User: The target is an alanine, arginine and proline rich protein from Pseudonocardia endophytica.

Target sequence: MRRPAHEPEPVGATPPGTDPAVTAVVVPAPRAPAVAVADTGPPDPGGPSDDDVRRRATATVRAMVEVLAGRRPPAHLAGVARPEVVRYLTASRTTGRDGPVAPARVHVTRPTRQAAEIVAVCRFGERFRALTVRLDRDPPGSAWCVTAVRLV

Starting binder: SDIEEALEYLISRKNPAFLSLAFRAMYEVFDNLELFYEALKILYEKDKELANKTAKLLSETEPEEDYAKLFIEYVEKKKKQ

The two are predicted to dock like this:
Amino acid sequence: MRRPAHEPEPVGATPPGTDPAVTAVVVPAPRAPAVAVADTGPPDPGGPSDDDVRRRATATVRAMVEVLAGRRPPAHLAGVARPEVVRYLTASRTTGRDGPVAPARVHVTRPTRQAAEIVAVCRFGERFRALTVRLDRDPPGSAWCVTAVRLV
Amino acid sequence: SDIEEALEYLISRKNPAFLSLAFRAMYEVFDNLELFYEALKILYEKDKELANKTAKLLSETEPEEDYAKLFIEYVEKKKKQ
């Protein structure tokens, strides 16, 4: 006796068996290294929009705050931040209090089309601090790099 | 001190727009105005031109914000001394 060849795979489009793969796809994407998406930033005539830079700044600040709060390894920033920035964040990590880390506000000013200065008000435990961040693209079209950071 | 080191960094950027954002953030995070005015004092003492340019920028862009009023008032008072 042999199995009937009618398989329920009306496969036209359905990998039935299962839902599991579909469920797994719903798994939230990222640990959100801000720069994990290779922003090729192809040199369009205007360069990155202010909205694009604001989104990049927000994601970058979130990742940096997570490092400062001890929730993200500093090594995750290697390759997207200068080594001295990574060392500063490592040396500035708080120990103990892991309160909410999302920045309350992120503000950006563009000294050039290829640079951004960022200020964020961030909560660490029961205190707020201001985090300043510099982003640069050099040459134009390259990926954004964190070139300076300071807690105030 | 930490505030002095932070102001030296901020001043080094020579950017009134960035400085205004930093002072806005300092106004929001400091528990009282003592540190805010200490930061203003350091700014004016170390770079009067940058302080004046920043106050002018704030007058043109955010004159009604509380932090900006304090910033502008401080700088104008110092110019009269």

All structures and binding effects here are computed predictions, not measurements.

Do Ser20 to Lys, Leu21 to His and Leu35 to Asp make this binder a weaker binder of the target?

Reply: No, a stronger one, by prediction. On binder helix 2, His21 keeps leucine's packing against target His107 and Val119 but loses Thr109. Positions 20 and 35 make no steady contact before or after. Binder Asn15 gains hydrogen bonds to target Thr109 and Glu117, and binder Arg13 now packs against that glutamate. No single edit can take the credit; all three carry forward in the parent, the best design so far.

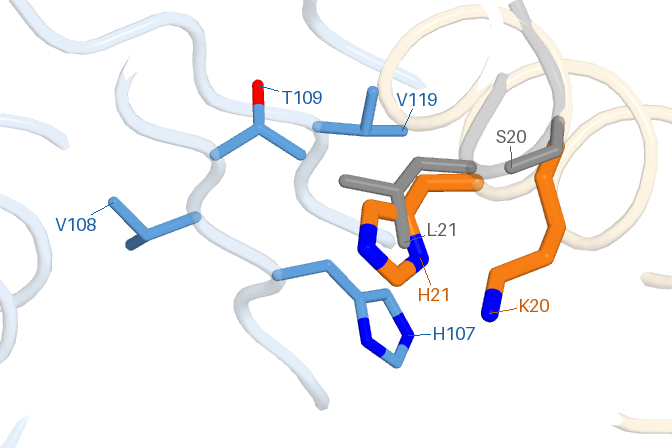
Leu21 to His and Ser20 to Lys near target His107, Thr109 and Val119, with old side chains gray, new ones orange and target residues blue. Only one of the repeated predictions is pictured each time, with dashes for its possible hydrogen bonds; the text counts only contacts that most of the models share.

User: Binder Val29 to Ala would impair recognition of the target. True?

Reply: True, predicted recognition is severely impaired. Val29, on helix 2, rests against target Val121, Phe128 and Arg129, whereas the variant has no reliable placement. Alanine is probably too small to cover this largely hydrophobic patch.

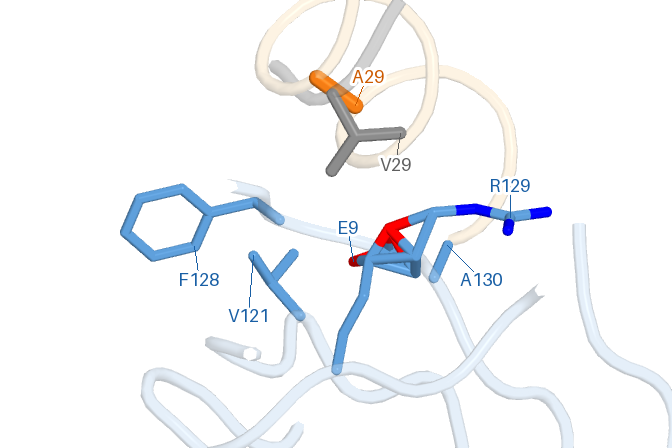
Val29 to Ala, overlaid on the parent's pose near target Val121 and Phe128.

User: How does the variant with Phe18 to Asp, Ala22 to Pro and Glu28 to Val compare with the parent in affinity?

Reply: It falls far short in the predictions. In the parent's helix 2, Phe18 packs against target Glu117, Val119 and Thr132, Ala22 grazes target Val119, and Glu28 forms a salt bridge with target Arg105. The variant finds no convincing pose. Charge repulsion from aspartate, helix disruption by proline and the lost bridge could each contribute.

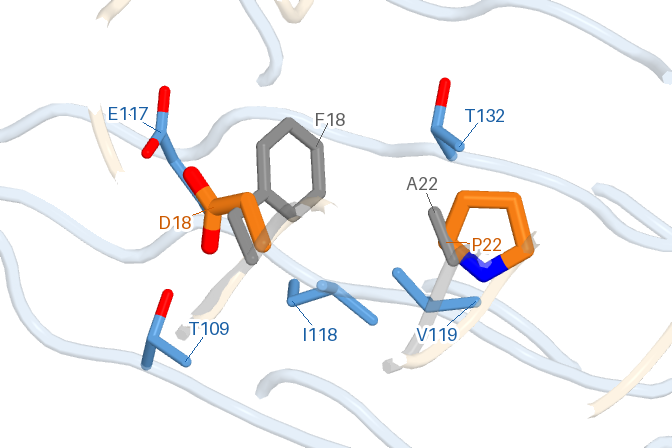
Phe18 to Asp and Ala22 to Pro, overlaid on the parent's pose near target Glu117 and Val119.

User: Would Ala17 to Ser, Phe18 to Tyr and Phe30 to Pro help or hurt the interaction?

Reply: Hurt, badly, according to the model. The parent's Ala17 touches target Thr109, and its loop residue Phe30 covers target Val152. The variant cannot be placed confidently, perhaps because it adds hydroxyls at packed positions 17 and 18 while removing a ring at 30.

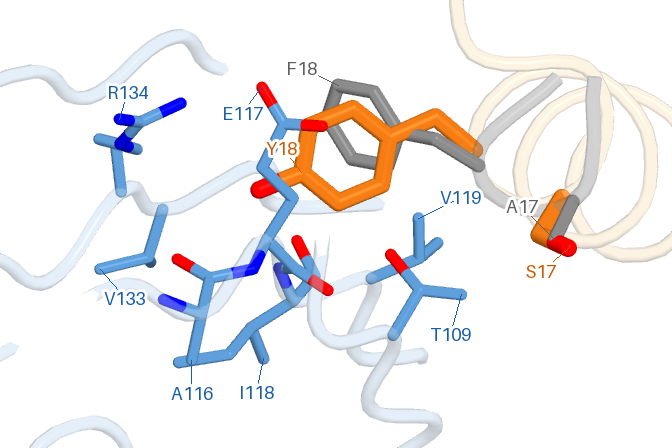
Phe18 to Tyr and Ala17 to Ser, overlaid on the parent's pose near target Thr109 and Glu117.

User: Is the Tyr9 to Phe variant a stronger binder than the parent?

Reply: Yes, it is predicted to be much stronger. On binder helix 1, tyrosine packs only against target Ala148, while phenylalanine also reaches Thr132, Val133, Arg134 and Arg150. Without a hydroxyl to accommodate, the ring presumably settles closer against these strands. Binder Asp2 gains a salt bridge to target Arg129, and binder Leu10 and Phe18 add packing on target Thr132 and Ile118 respectively, although binder Asn15 loses its bond to target Thr109. This becomes the parent.

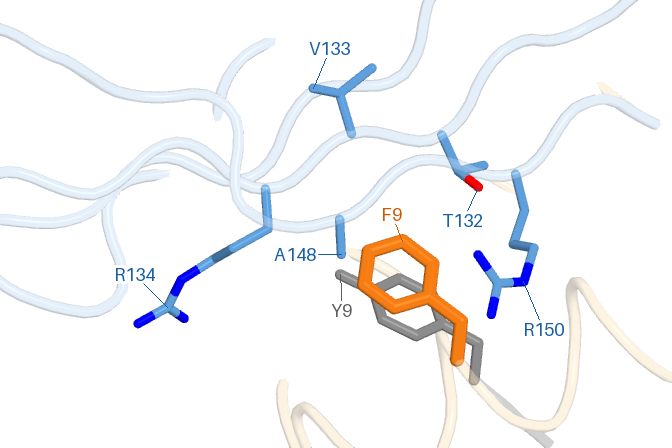
Tyr9 to Phe among target Thr132, Val133, Arg134, Ala148 and Arg150.

User: Is binder Asn15 to Met likely to strengthen binding?

Reply: No, it is expected to weaken it greatly. This loop asparagine hydrogen-bonds to target Glu117; methionine merely packs against Thr109, Pro111 and Glu117. The binder shifts, losing its Asp2 salt bridge and some Phe9 packing. The polar link may help hold it in position.

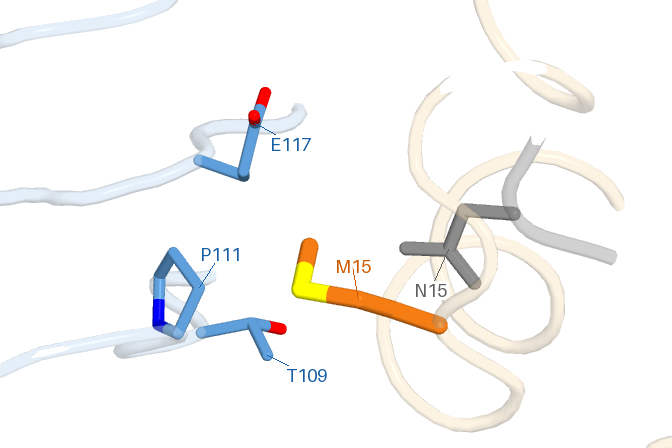
Asn15 to Met beside target Thr109, Pro111 and Glu117.

User: Do Phe9 to Leu, Tyr27 to Val and Leu33 to Ala make this a weaker binder?

Reply: Yes, far weaker in the model. Leu9 retains only target Arg150 of the ring's partners, and the pose moves, though binder Asn15 regains target Thr109. Binder positions 27 and 33 stay off the target. Losing the broad ring is the likeliest cause, but the other edits could disturb the fold.

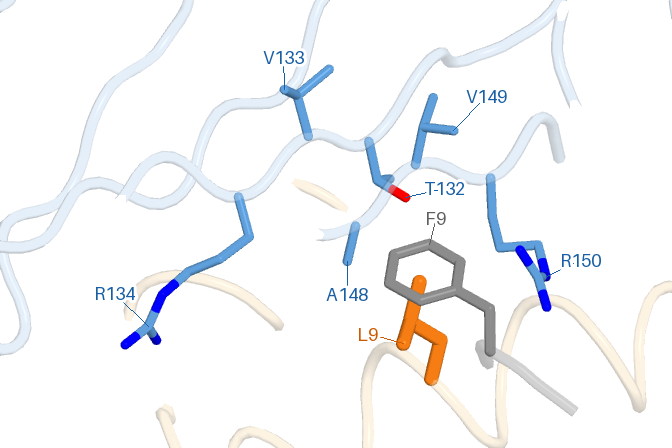
Phe9 to Leu near target Thr132, Ala148 and Arg150.

User: Arg13 to Tyr, Phe18 to Ile and Ala25 to Phe would impair recognition. True?

Reply: True, modelled recognition suffers heavily. Binder position 13, on helix 1, trades its salt bridge with target Glu117 for packing on Val119, and Ile18 touches only target His107 and Val119. Binder Ala25 just brushes target Val119, Val121 and Ala130, whereas Phe25 lies against Pro103, Val121, Cys122, Arg123 and Phe128. The binder docks differently, possibly because the original pose has no room for that ring.

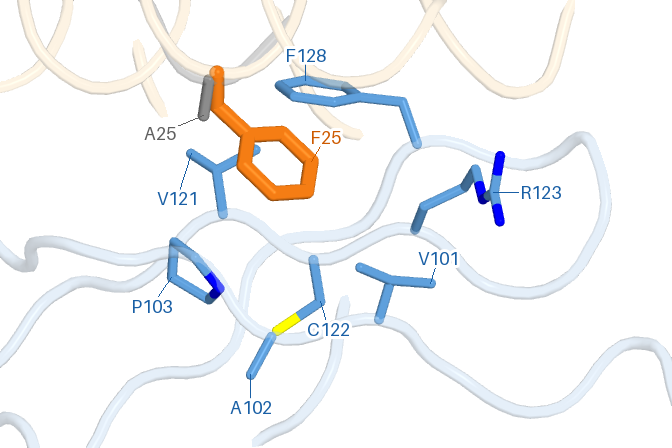
Ala25 to Phe near target Pro103, Val121 and Phe128, with the parent overlaid on the new pose.

User: How does the Arg24 to Asp variant compare with the parent?

Reply: It closely matches the parent's predicted affinity. Binder Arg24, on helix 2, has no lasting partner, while aspartate forms a salt bridge with target Arg105. Exposure to water may make that pair worth little. The parent stays.

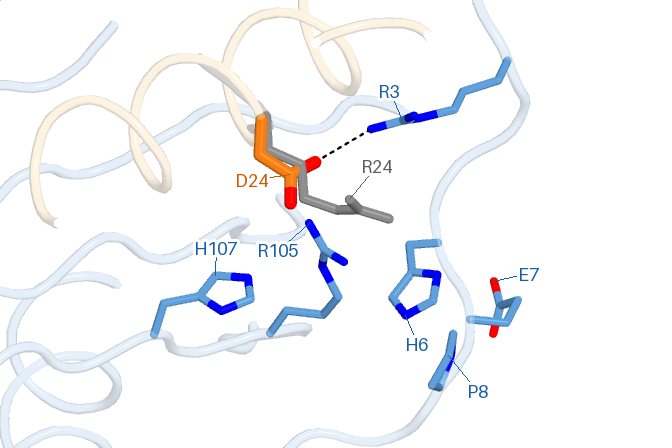
Arg24 to Asp near target Arg105 and His107.

User: Would Glu5 to Leu, Tyr27 to Asn and Leu33 to Tyr help or hurt?

Reply: Neither, really, in the predictions. Binder Glu5 skims target Tyr88 and Arg150, leucine skims only Arg150, and positions 27 and 33 remain clear. Binder Asn15 and Arg24 gain hydrogen bonds to target Thr109 and His107 respectively, without net benefit, so nothing carries forward.

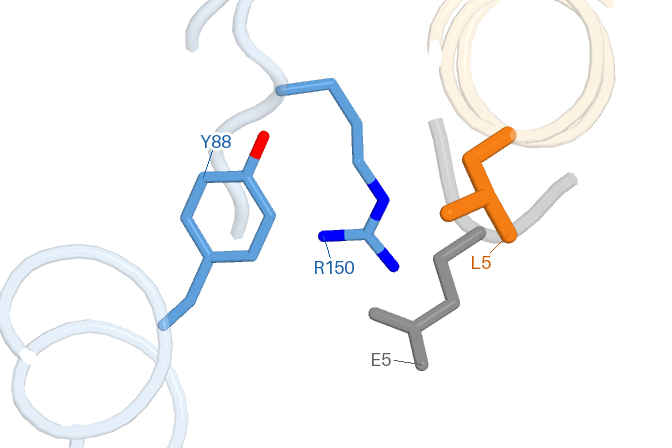
Glu5 to Leu near target Tyr88 and Arg150.

User: Is the Asp66 to Asn variant a stronger binder than the parent?

Reply: No, it is computed to be about equivalent. Neither side chain on binder helix 5 steadily engages the target, so removing the charge probably matters little.

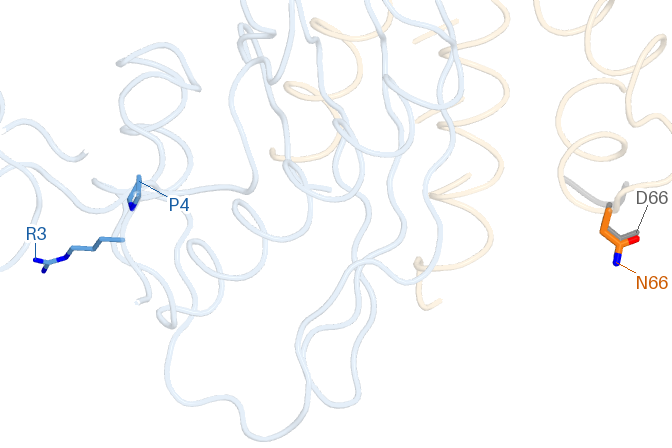
Asp66 to Asn, with target Arg3 and Pro4.

User: Is binder Glu65 to Lys likely to strengthen binding?

Reply: No, it is predicted to be neutral. This loop position lacks a steady target partner with either charge, and the parent stands.

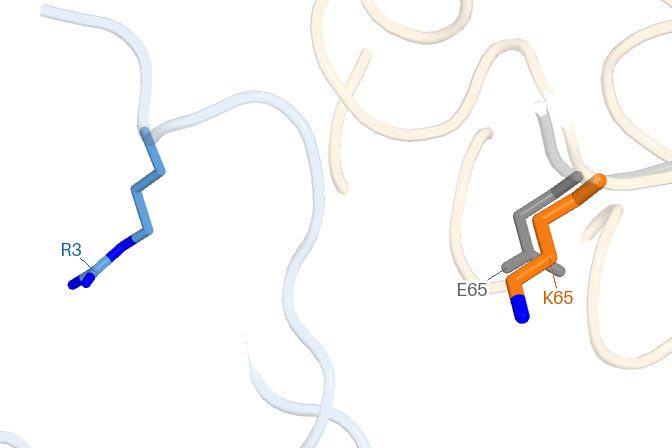
Glu65 to Lys, with target Arg3.

User: Do Phe18 to Tyr, Ala25 to Asn and Asn32 to Lys make this a weaker binder?

Reply: Yes, much weaker by prediction. The binder relocates: Tyr18 leaves phenylalanine's site for target Ala38, Val80 and Ala143, and Asn25 hydrogen-bonds to the target backbone at Ala78 and Ala81. Binder loop position 32 stays unengaged. Added polarity at 18 and 25 may suit the original surface poorly.

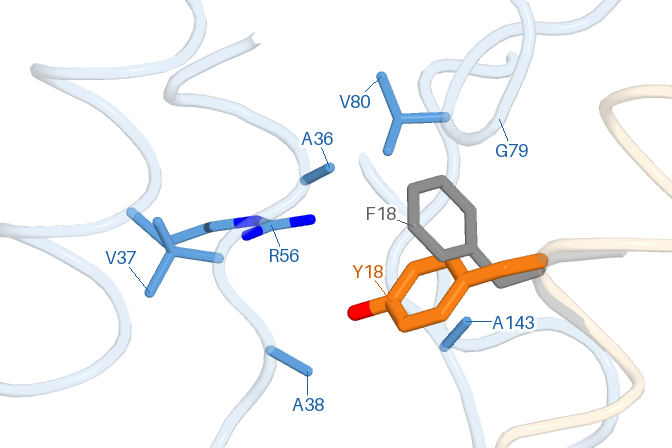
Phe18 to Tyr near target Ala38, Val80 and Ala143, with the parent overlaid on the new pose.

User: Phe18 to Trp, His21 to Leu and Arg24 to Phe would impair recognition. True?

Reply: True, predicted recognition drops sharply. The parent's His21 sits against target His107, Thr109 and Val119, and its Arg24 is free; the variant has no dependable pose. The starting binder docks with Leu21, so oversized tryptophan is a likelier suspect, though it is not isolated.

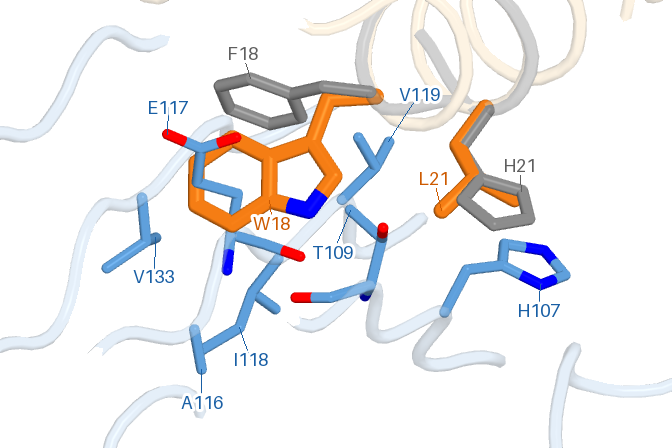
Phe18 to Trp and His21 to Leu, overlaid on the parent's pose near target His107, Glu117 and Val119.

User: How does the variant with Phe18 to Tyr, Arg24 to Trp and Glu65 to Asp compare with the parent?

Reply: It falls short in predicted affinity. Binder Tyr18 hydrogen-bonds to the target backbone at Ile118 and Val133 but stops packing on Thr132. Binder Trp24 gains target Arg105, His107 and Val121, while Asp65 stays uninvolved. The pose shifts and binder Phe9 loses target Val133 and Arg150, which may outweigh the additions.

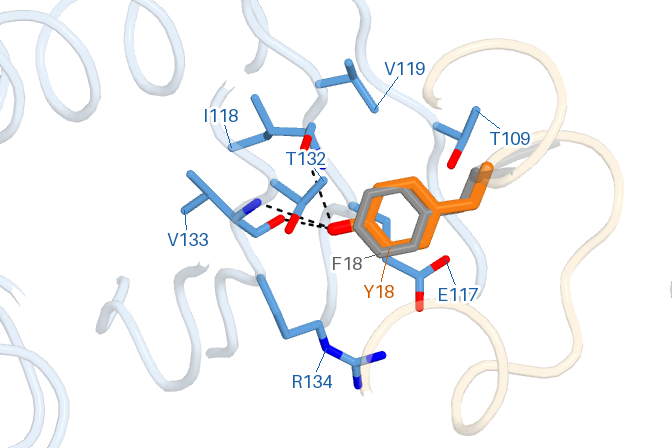
Phe18 to Tyr near target Ile118, Thr132 and Val133.

User: Would Ile3 to Thr, Phe18 to Lys and Asp66 to Glu help or hurt?

Reply: Hurt, greatly, as modelled. Binder Lys18 forms a salt bridge with target Glu117 and hydrogen bonds to Thr132 and the Val133 backbone. However, binder Asn15 swaps target Glu117 for Thr109, Phe9 loses some packing, and position 3 stops grazing target Val152. Binder position 66 remains free. The new bonds may not repay the cost of burying a charge in place of a ring.

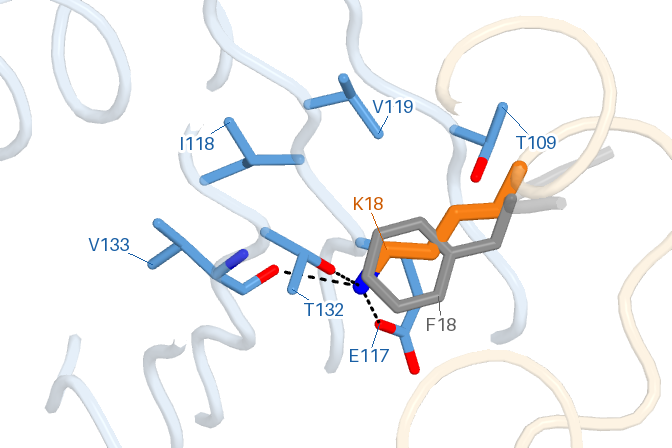
Phe18 to Lys near target Glu117, Thr132 and Val133.

User: Is the variant with Glu5 to Arg, Phe18 to Leu and Arg24 to Met a stronger binder?

Reply: No, it is expected to be far weaker. Binder Leu18 keeps only target Glu117, Arg5 brings a like charge near target Arg150, and Met24 picks up target His107. The binder slips, losing its Asp2 bridge and some Phe9 packing. Both an underfilled site and repulsion are plausible causes.

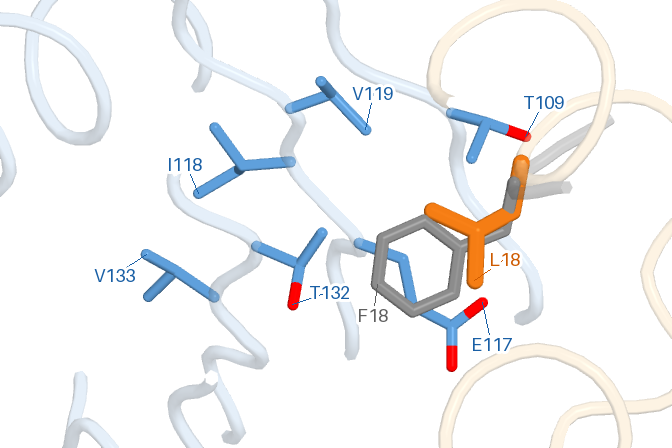
Phe18 to Leu near target Glu117, Val119 and Thr132.

User: Are Ala22 to Val, Arg24 to Lys and Tyr27 to Phe likely to strengthen binding?

Reply: No, they are predicted to weaken it substantially. Like alanine, binder Val22 only brushes target Val119 and Thr132, and positions 24 and 27 stay unengaged. Yet the pose shifts, breaking the binder's Asp2 bridge and pulling its Phe9 off target Thr132 and Val133. The edited residues' contacts don't explain this; branched valine may fit the helix poorly.

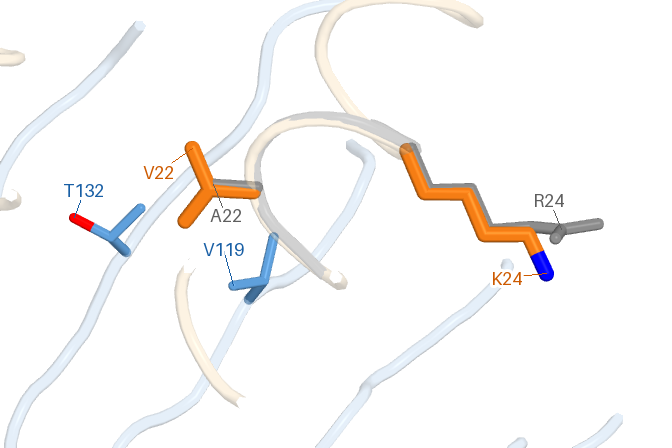
Ala22 to Val and Arg24 to Lys near target Val119 and Thr132, with the parent overlaid on the new pose.

User: Does Tyr27 to His make this a weaker binder?

Reply: No, predicted binding is essentially unchanged. Neither ring at this spot on binder helix 2 holds a target contact, and the parent stays.

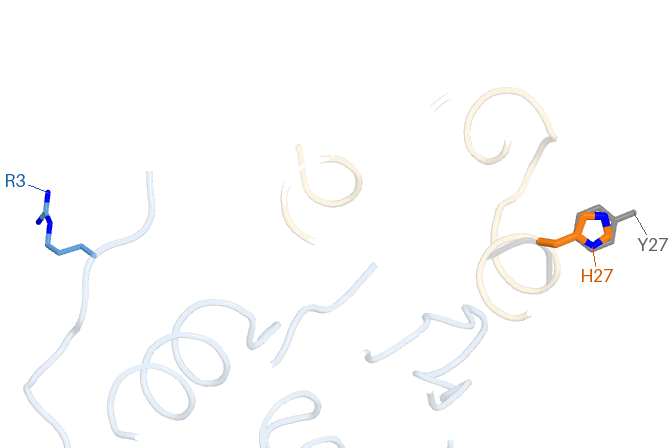
Tyr27 to His, with target Arg3.

User: Which design is best overall, and what does this target want?

Reply: The best carries Tyr9 to Phe, Ser20 to Lys, Leu21 to His and Leu35 to Asp. Its interface is confidently modelled, and it is predicted to bind far better than the start.

Final binder: SDIEEALEFLISRKNPAFLKHAFRAMYEVFDNLEDFYEALKILYEKDKELANKTAKLLSETEPEEDYAKLFIEYVEKKKKQ

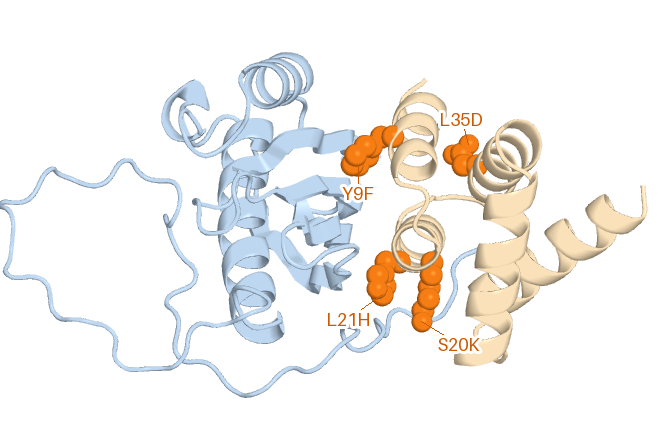
The final complex, with the target pale blue, the binder pale orange and changed side chains as orange spheres.

The predictions favor hydrophobic packing across the target's strands. Binder position 9 prefers phenylalanine against target Thr132 to Arg134, Ala148 and Arg150, and position 29 needs more bulk than alanine against target Val121 and Phe128. Binder Phe18 appears to suit target Glu117 to Val119 and Thr132: every replacement fares worse, though always alongside other edits. Binder His21 covers target His107, Thr109 and Val119, while binder Ala6, Met26 and Phe30 surround target Val152.

Polar links complete the favored interface, with binder Asn15 and Arg13 holding target Glu117, and binder Asp2 pairing with target Arg129. Binder positions 24, 27, 65 and 66 tolerate some change without gain. The predictions argue against methionine at 15, more tentatively against enlarging alanines 22 and 25, and against adding contacts at the expense of the packing around both binder Phe9 and Phe18.